Fitting a nanobody to a DUF4160 domain

A surface that mixes acids, bases and small nonpolar patches poses an awkward chemical problem: a side chain attracted to one residue may be repelled by its neighbour, and any polar group it buries needs a partner to replace lost water. Such a site, formed from helix and loops, lay on the target here, a DUF4160 domain-containing protein from Hyphomicrobiales. All structures, and every gain, loss or tie in binding, were computed rather than measured.

Target sequence: MPEIVRLNQCRICIYPGDHVPPHFHVRGPGWTASIQIGSFQVLKGSGPKSALEEAIRWARMPANLHRLCDEWRRLNERD

Starting nanobody: QVQLVESGGGVVQPGRSLRLSCAASGFTFSNFAMGWYRQAPGKQRELVAYIYAGVNLGRYADSVKGRFTISRDNSKNTMYLQMNSLKPEDTAVYYCARRLYSRTREDYWGQGTQVTVSS

Predicted complex (target, then binder):
């Protein structure tokens, strides 16, 4: 399972072979959403507003954004 | 069809600056990571700077860290390379490239722009 981090209300995942634009998945009990890296717009799915806000707040921190970008590159881009 | 067009090269003295541009068309620019590469005479092409898709966040070769800055303006479908404190060893043809994803098979390059740093 390509889990990046577990937060209080959700977990964040990046999958190999996924579609552009670069995105991460936010998952919780009975729900999932995908969020675009950079714009942080929801591309697909839905979830509790507070959980999505927690995920986006985590993802906006510079070190975490770097990690998401690096993982997307590692799993979805060729060298 | 995908096109990448570099511009902004020239002849400058050491210590001066240049700004390169790469105009992109034929694809959704913001969806792709991009790179600047260079090739000096008799040398292999090397990655100079890499910018992630959708964000102004980049990685740099050690030889250019602190002097070069990669950026992108997704509203203009354009990537930039700001080159400060230029040295003779930066002399090369500079190419922009779209990075390959595992779900695409094509690697796209521009025609290149010459940068010459000499007194």
């Amino acid at each position: 399972m390509p889990e990046i981090v577990r937060l209080n209300q959700c977990r964040i995942c990046i999958y190999p072979g996924d579609h552009v634009p670069p995105h991460f998945h936010v998952r919780g009990p009975g729900w999932t959403a995908s969020i675009q890296i950079g714009s942080f717009q929801v591309l697909k799915g839905s979830g509790p507003k507070s959980a999505l806000e927690e995920a986006i707040r985590w993802a906006r921190m510079p070190a975490n954004l770097h990690r998401l970008c690096d993982e997307w590159r590692r799993l979805n881009e060729r060298d | 069809q995908v096109q990448l067009v570099e511009s902004g090269g020239g002849v400058v003295q050491p210590g001066r600056s240049l700004r390169l541009s790469c105009a992109a068309s034929g694809f959704t620019f913001s969806n792709f990571a991009m790179g600047w590469y260079r090739q000096a005479p008799g040398k292999q092409r090397e990655l100079v700077a890499y910018i992630y898709a959708g964000v102004n966040l980049g990685r740099y070769a050690d030889s250019v860290k602190g002097r070069f800055t990669i950026s992108r303006d997704n509203s203009k479908n354009t990537m930039y390379l700001q080159m400060n404190s230029l040295k003779p060893e930066d002399t090369a043809v500079y190419y922009c490239a779209r990075r390959l994803y595992s779900r695409t098979r094509e690697d796209y390059w521009g025609q290149g722009t010459q940068v010459t740093v000499s007194s």

Each mutant was made from the working design, the best binder up to that point, and compared with it. Swaps always refer to the nanobody, whose three binding loops are CDR1, CDR2 and CDR3. Residues are numbered sequentially along each chain, not by an antibody scheme.

Predicted affinity for the Y52V and L57F mutant went down. In CDR2, Y52 had lain against target C69, D70 and R73 and hydrogen-bonded to D70, while L57 had rested on target H66. The mutant could not be placed reliably. Valine lacks tyrosine's ring and hydroxyl, a plausible cost, although the bulkier F57 may have contributed.

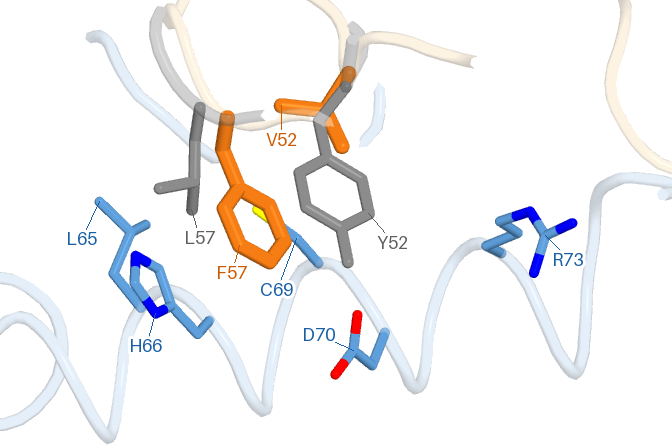
Y52V and L57F near target H66, C69, D70 and R73, with old side chains gray, new ones orange and target residues blue. In every panel, a dashed line is a polar contact in that particular model; only those that persist from model to model count as bonds in the text.

The R99I and S102R mutant was predicted to bind more strongly than the working design, and replaced it. In CDR3, R99 had only grazed target E77, R78 and D79, whereas I99 settled against E77. R102 kept serine's backbone hydrogen bond with target N76, packed against that residue and added a hydrogen bond to the backbone of target L75. Either isoleucine's compact shape or arginine's reach could have helped.

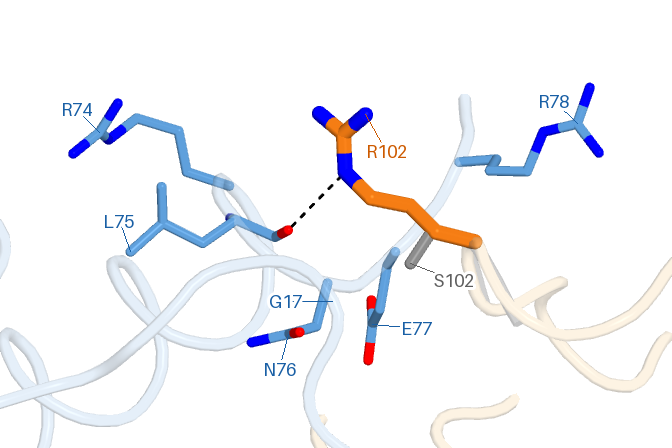
S102R beside target L75, N76, E77 and R78.

When it came to Y52I and Y101K, modelled binding got much worse. Y52 had rested on the target helix and Y101, in CDR3, on target V20 and N76. No dependable binding arrangement emerged, perhaps because two separate patches lost their aromatic rings at once.

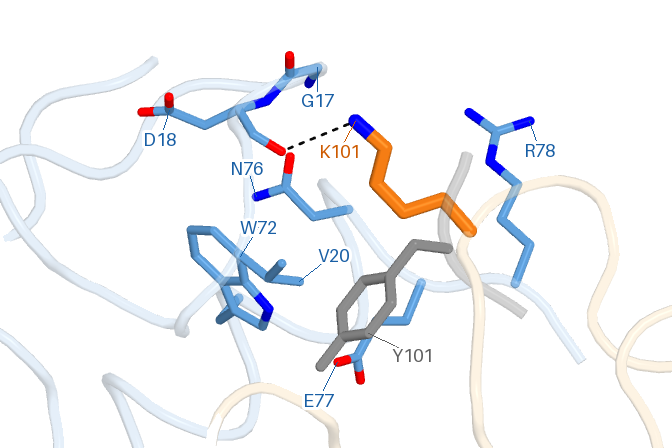
Y101K near target V20, W72 and N76.

With Y101F and R102S, predicted binding weakened sharply. The first swap removed only a hydroxyl, while the second restored the starting serine in place of the arginine that had reached target L75. That lost reach may have mattered, but the complex was too uncertain to show new contacts.

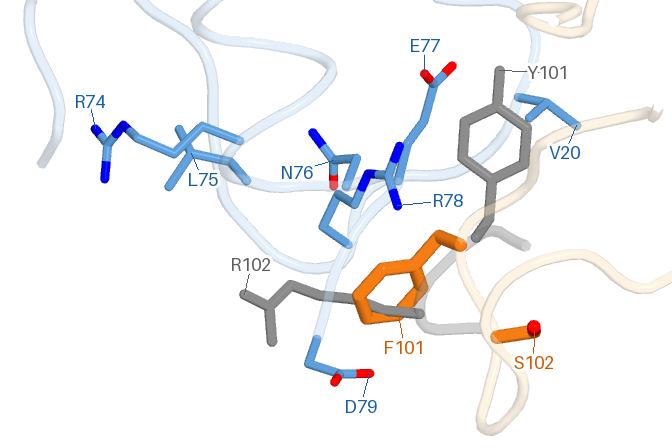
Y101F and R102S with target V20, L75 and N76.

Under L57Q and R102Y, the computed interface became weaker. The nanobody sat differently: Q57 only skimmed target C69, where leucine had covered target L65 and H66, and Y102 met target K44 instead of L75 and N76. Because the whole binder moved, neither local change could be read in isolation.

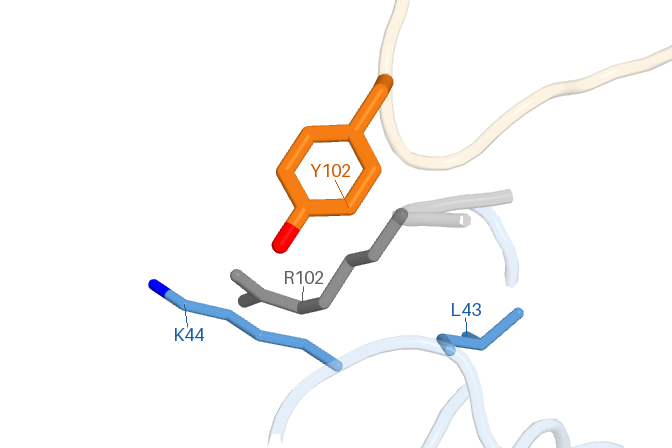
R102Y near target L43 and K44, with the old binder overlaid on the new pose.

In predicted binding, the L100D and R102D mutant was about unchanged, and it was not kept. The nanobody again shifted, giving up the CDR3 backbone hydrogen bonds to target R78 and N76. D100 merely brushed target V20 and P21, and D102 found no lasting partner. These sparse contacts did not explain the tie.

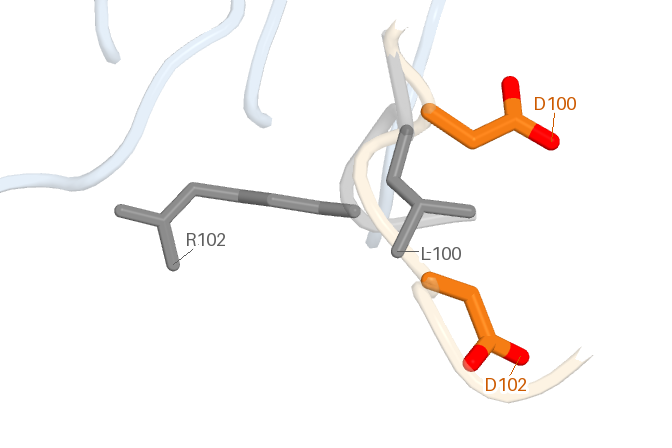
L100D and R102D, with the old binder overlaid on the new pose and no target residue close enough to draw.

Predicted affinity for the Y101E and R102Q mutant fell steeply. The ring that had covered target V20 and N76 became an acid, and the arginine beside target L75 became a shorter, neutral amide. Repulsion from target E77 was one possibility, though there was no trustworthy structure to support it.

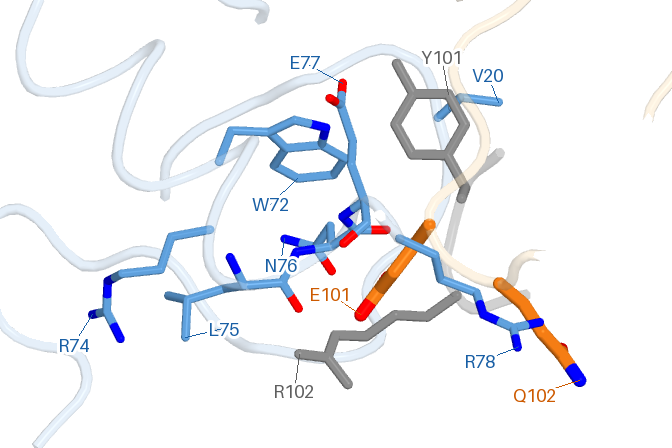
Y101E and R102Q overlaid on the earlier pose, near target V20, N76 and E77.

The I99Y and L100I mutant was expected to bind less strongly than the working design. Position 99 exchanged its packing on target E77 for a glancing contact with target R78, and position 100 lost its backbone hydrogen bond to R78. A bulky ring next to a side chain branched close to the backbone may have displaced this stretch of CDR3.

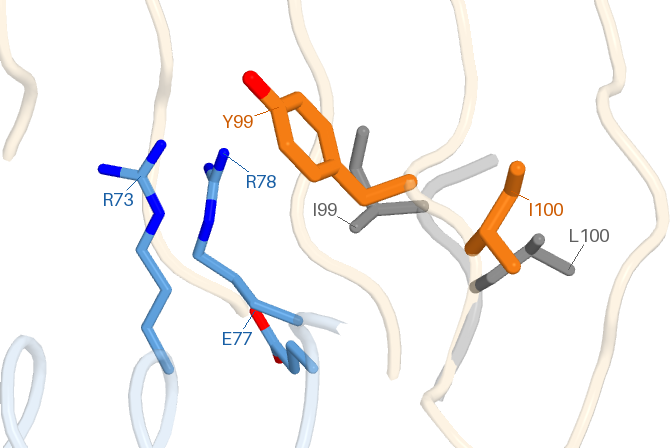
I99Y and L100I beside target R73, E77 and R78.

As for Y52L and Y101S, computed binding got worse, and the nanobody's position was left uncertain. Leucine could not supply the hydrogen bond from Y52 to target D70, and serine offered little surface to target V20 and N76. Either loss might have accounted for the decline.

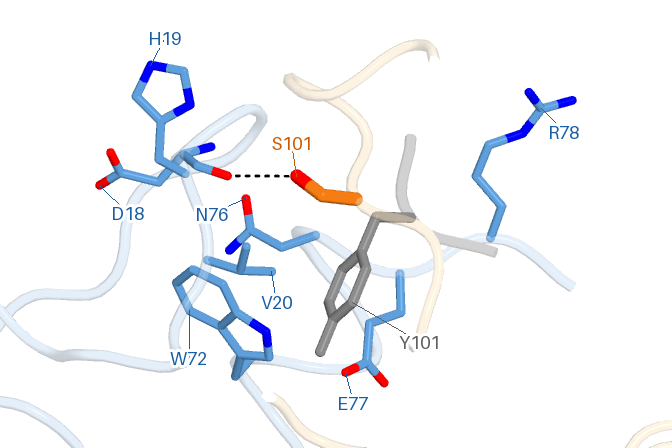
Y101S near target V20, W72 and N76.

With V55G and R102L, predicted binding weakened greatly, and no convincing complex formed. V55, in CDR2, had made only light contact with target G38 and C69, but glycine may have loosened the loop. Leucine, meanwhile, had no side-chain donor to replace arginine's at the backbone of target L75.

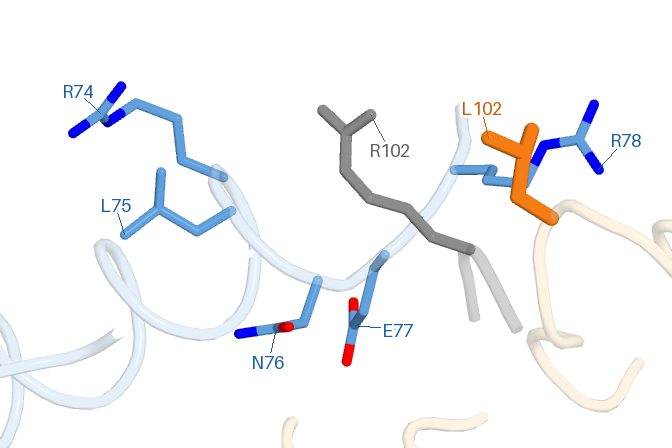
R102L overlaid on the earlier pose, beside target L75, N76 and R78.

Under R59Y and Y101L, the modelled interface became far weaker. R59, in CDR2, had formed a salt bridge with target D70 despite lying near the like-charged target R73. Tyrosine removed the charge behind both attraction and repulsion, while leucine replaced the ring on target V20 and N76. No reliable placement emerged, and the two effects could not be separated.

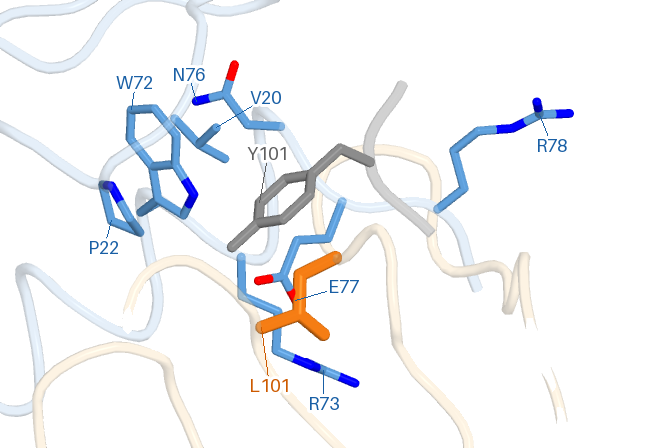
Y101L overlaid on the earlier pose, near target V20, W72 and N76.

In predicted binding, the N31I and Y101F mutant was impaired. In CDR1, N31 had touched target V20 and P21, but I31 kept only P21. F101 retained tyrosine's partners and added target D18 and E77. Those extra contacts need not have been favorable, since a nonpolar ring can shield acids from water without offering a hydrogen bond.

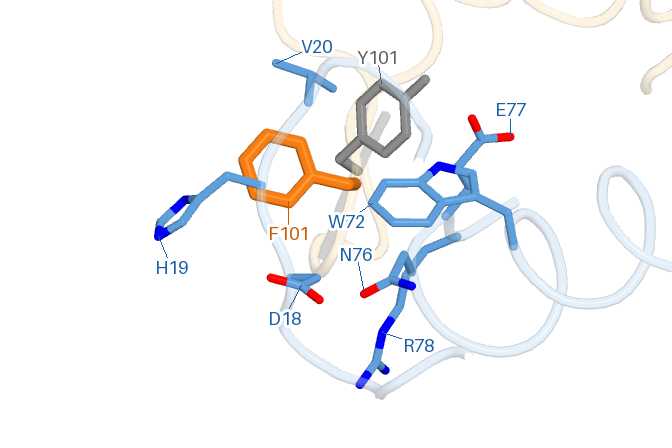
Y101F among target D18, V20, N76 and E77.

Predicted affinity for the Y101Q and E106R mutant went up, and it became the working design. Q101 only brushed target V20, W72, N76 and E77, and position 106 in CDR3 had no steady contact before or after. Elsewhere, binder V55 closed onto target L65 and C69, and binder R103 hydrogen-bonded to the backbone of target G17. The benefit may therefore have been indirect, with the slimmer glutamine or the charge reversal letting the loops settle.

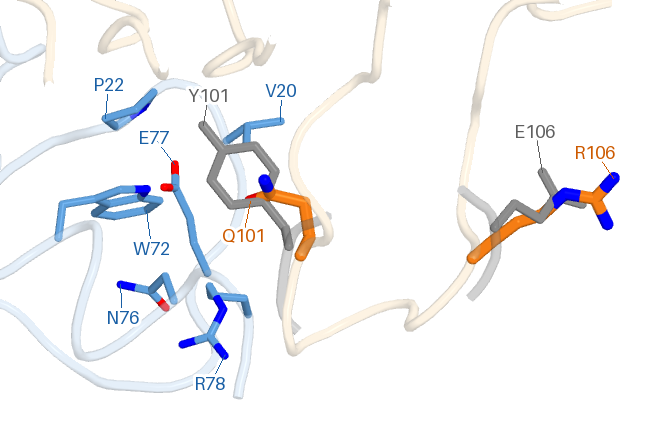
Y101Q and E106R with target V20, W72, N76 and E77.

The N31E and T104E mutant was computed to bind more strongly than the working design, and both swaps were carried forward. E31 lay on target V20 and P21 as asparagine had, while E104, in CDR3, grazed target R78 where threonine had lacked a partner. Binder L47, in the framework, and I99 gained packing on target D79, and binder R59 no longer crowded target R73, although binder R103 left target H19. A better balance of charges was a plausible explanation.

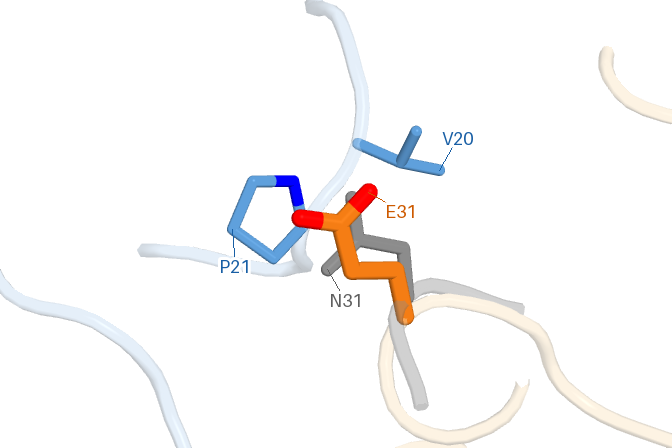
N31E beside target V20 and P21.

When it came to Q101Y and R103G, predicted binding got much worse. Where Q101 had come to rest on target V20, tyrosine also covered target D18 and H19 and hydrogen-bonded to the D18 backbone. However, G103 lost arginine's contact with target G17, and binder L47 and V55 lost their packing. Local gains were apparently outweighed by losses across the interface.

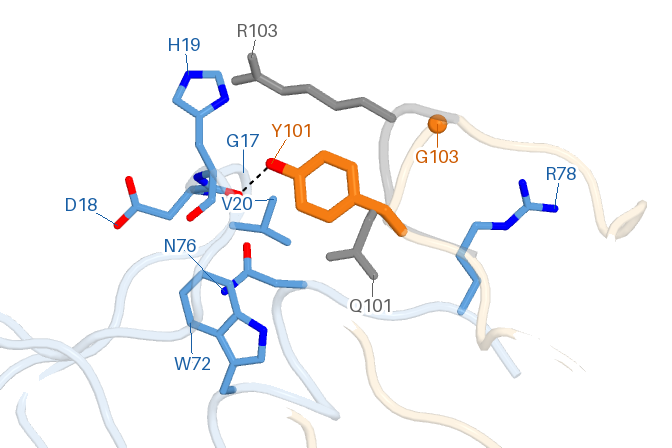
Q101Y and R103G near target G17, D18, H19 and V20.

With A33Y and R102Q, modelled binding weakened severely, leaving no credible docking position. A33, in CDR1, had just reached target E77, while R102 by then lay against target N76 and R78 and hydrogen-bonded to both through its backbone. Tyrosine may have overfilled a small space, or glutamine may have supported CDR3 less well.

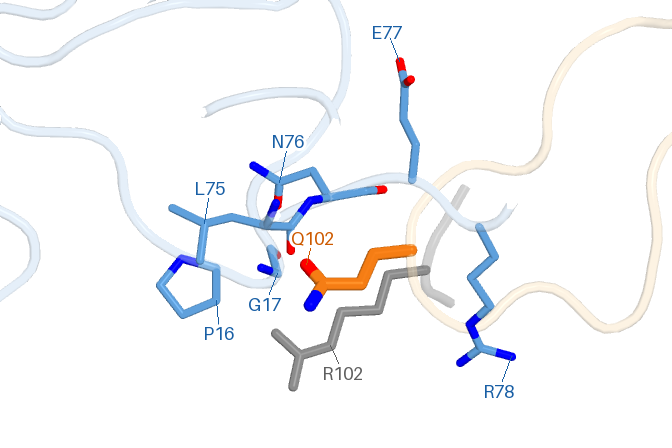
R102Q overlaid on the earlier pose, beside target N76 and R78.

Under A33R and Y52N, the predicted interface became much weaker. R33 turned alanine's faint contact with target E77 into a salt bridge and hydrogen-bonded to the backbone of target C69, but it approached the positive target R73. N52 held only C69, losing tyrosine's contacts with target D70 and R73, and binder Y50 lost its hydrogen bond to E77. The new salt bridge seemingly could not repay these costs.

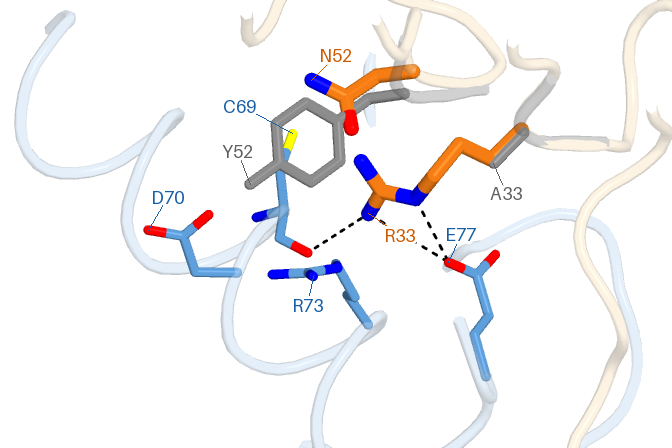
A33R and Y52N with target C69, D70, R73 and E77.

In computed binding, the Y50Q and L57Q mutant was badly impaired. Y50, in CDR2, had leaned on target R73 and hydrogen-bonded to target E77, but Q50 scarcely reached either. Position 57 slid from target H66 to L65, and the salt bridge from binder R59 to target D70 disappeared. Flexible amides probably braced CDR2 against the helix less well than the ring and leucine had.

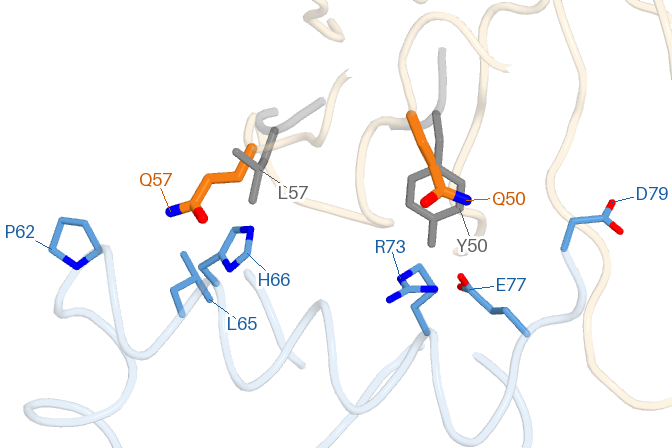
Y50Q and L57Q near target L65, H66, R73 and E77.

Predicted affinity for the L57N and R103G mutant dropped sharply. L57 had rested on target H66 and R103 on target G17. Shortening both may have removed support at the helix and the loop together, although the mutant's placement was too doubtful to confirm this.

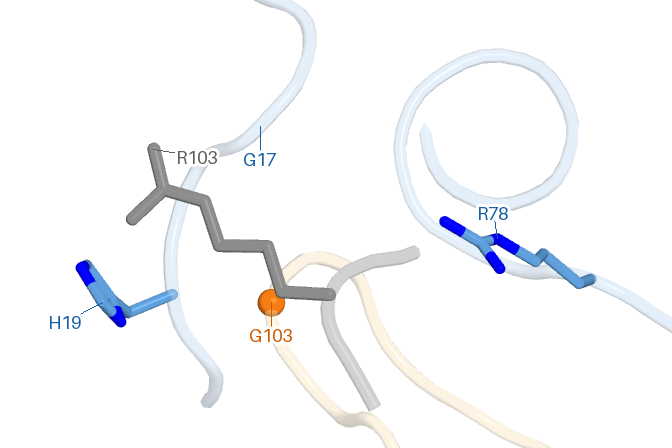
R103G overlaid on the earlier pose, near target G17, H19 and R78.

The best design overall therefore carried N31E, R99I, Y101Q, S102R, T104E and E106R. It was predicted to bind far better than the starting nanobody, and its interface was modelled with confidence.

Final nanobody: QVQLVESGGGVVQPGRSLRLSCAASGFTFSEFAMGWYRQAPGKQRELVAYIYAGVNLGRYADSVKGRFTISRDNSKNTMYLQMNSLKPEDTAVYYCARILQRRERRDYWGQGTQVTVSS

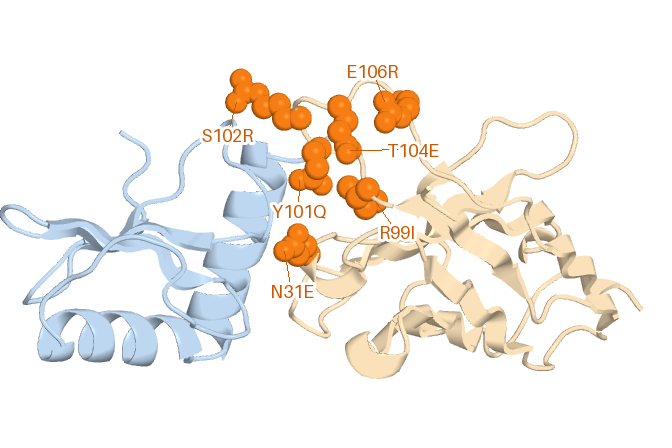
The whole final complex, with the target pale blue, the binder pale orange and side chains that differ from the start as orange spheres.

Because swaps came in pairs, the preferences of single positions remained inferences. Along the target helix, the predictions favored tyrosines at binder positions 50 and 52, with rings against target R73 and hydrogen bonds to target E77 and D70. They also favored nonpolar binder V55 and L57 over target L65, H66 and C69, and a positive binder R59 opposite D70.

At the target's tail, the predictions favored aliphatic binder I99 and L100 and the long R102, with the backbones of positions 100 and 102 bonded to target R78 and N76. Near the target loop from G17 to P21, they favored binder Q101 and R103, with E31 alongside; R106 accompanied Q101, and E104 accompanied E31. The changes to avoid, on these predictions, were stripping the CDR2 tyrosines, making position 57 polar, enlarging A33 and cutting R103 back to glycine, even when the mutant gained a hydrogen bond or salt bridge elsewhere.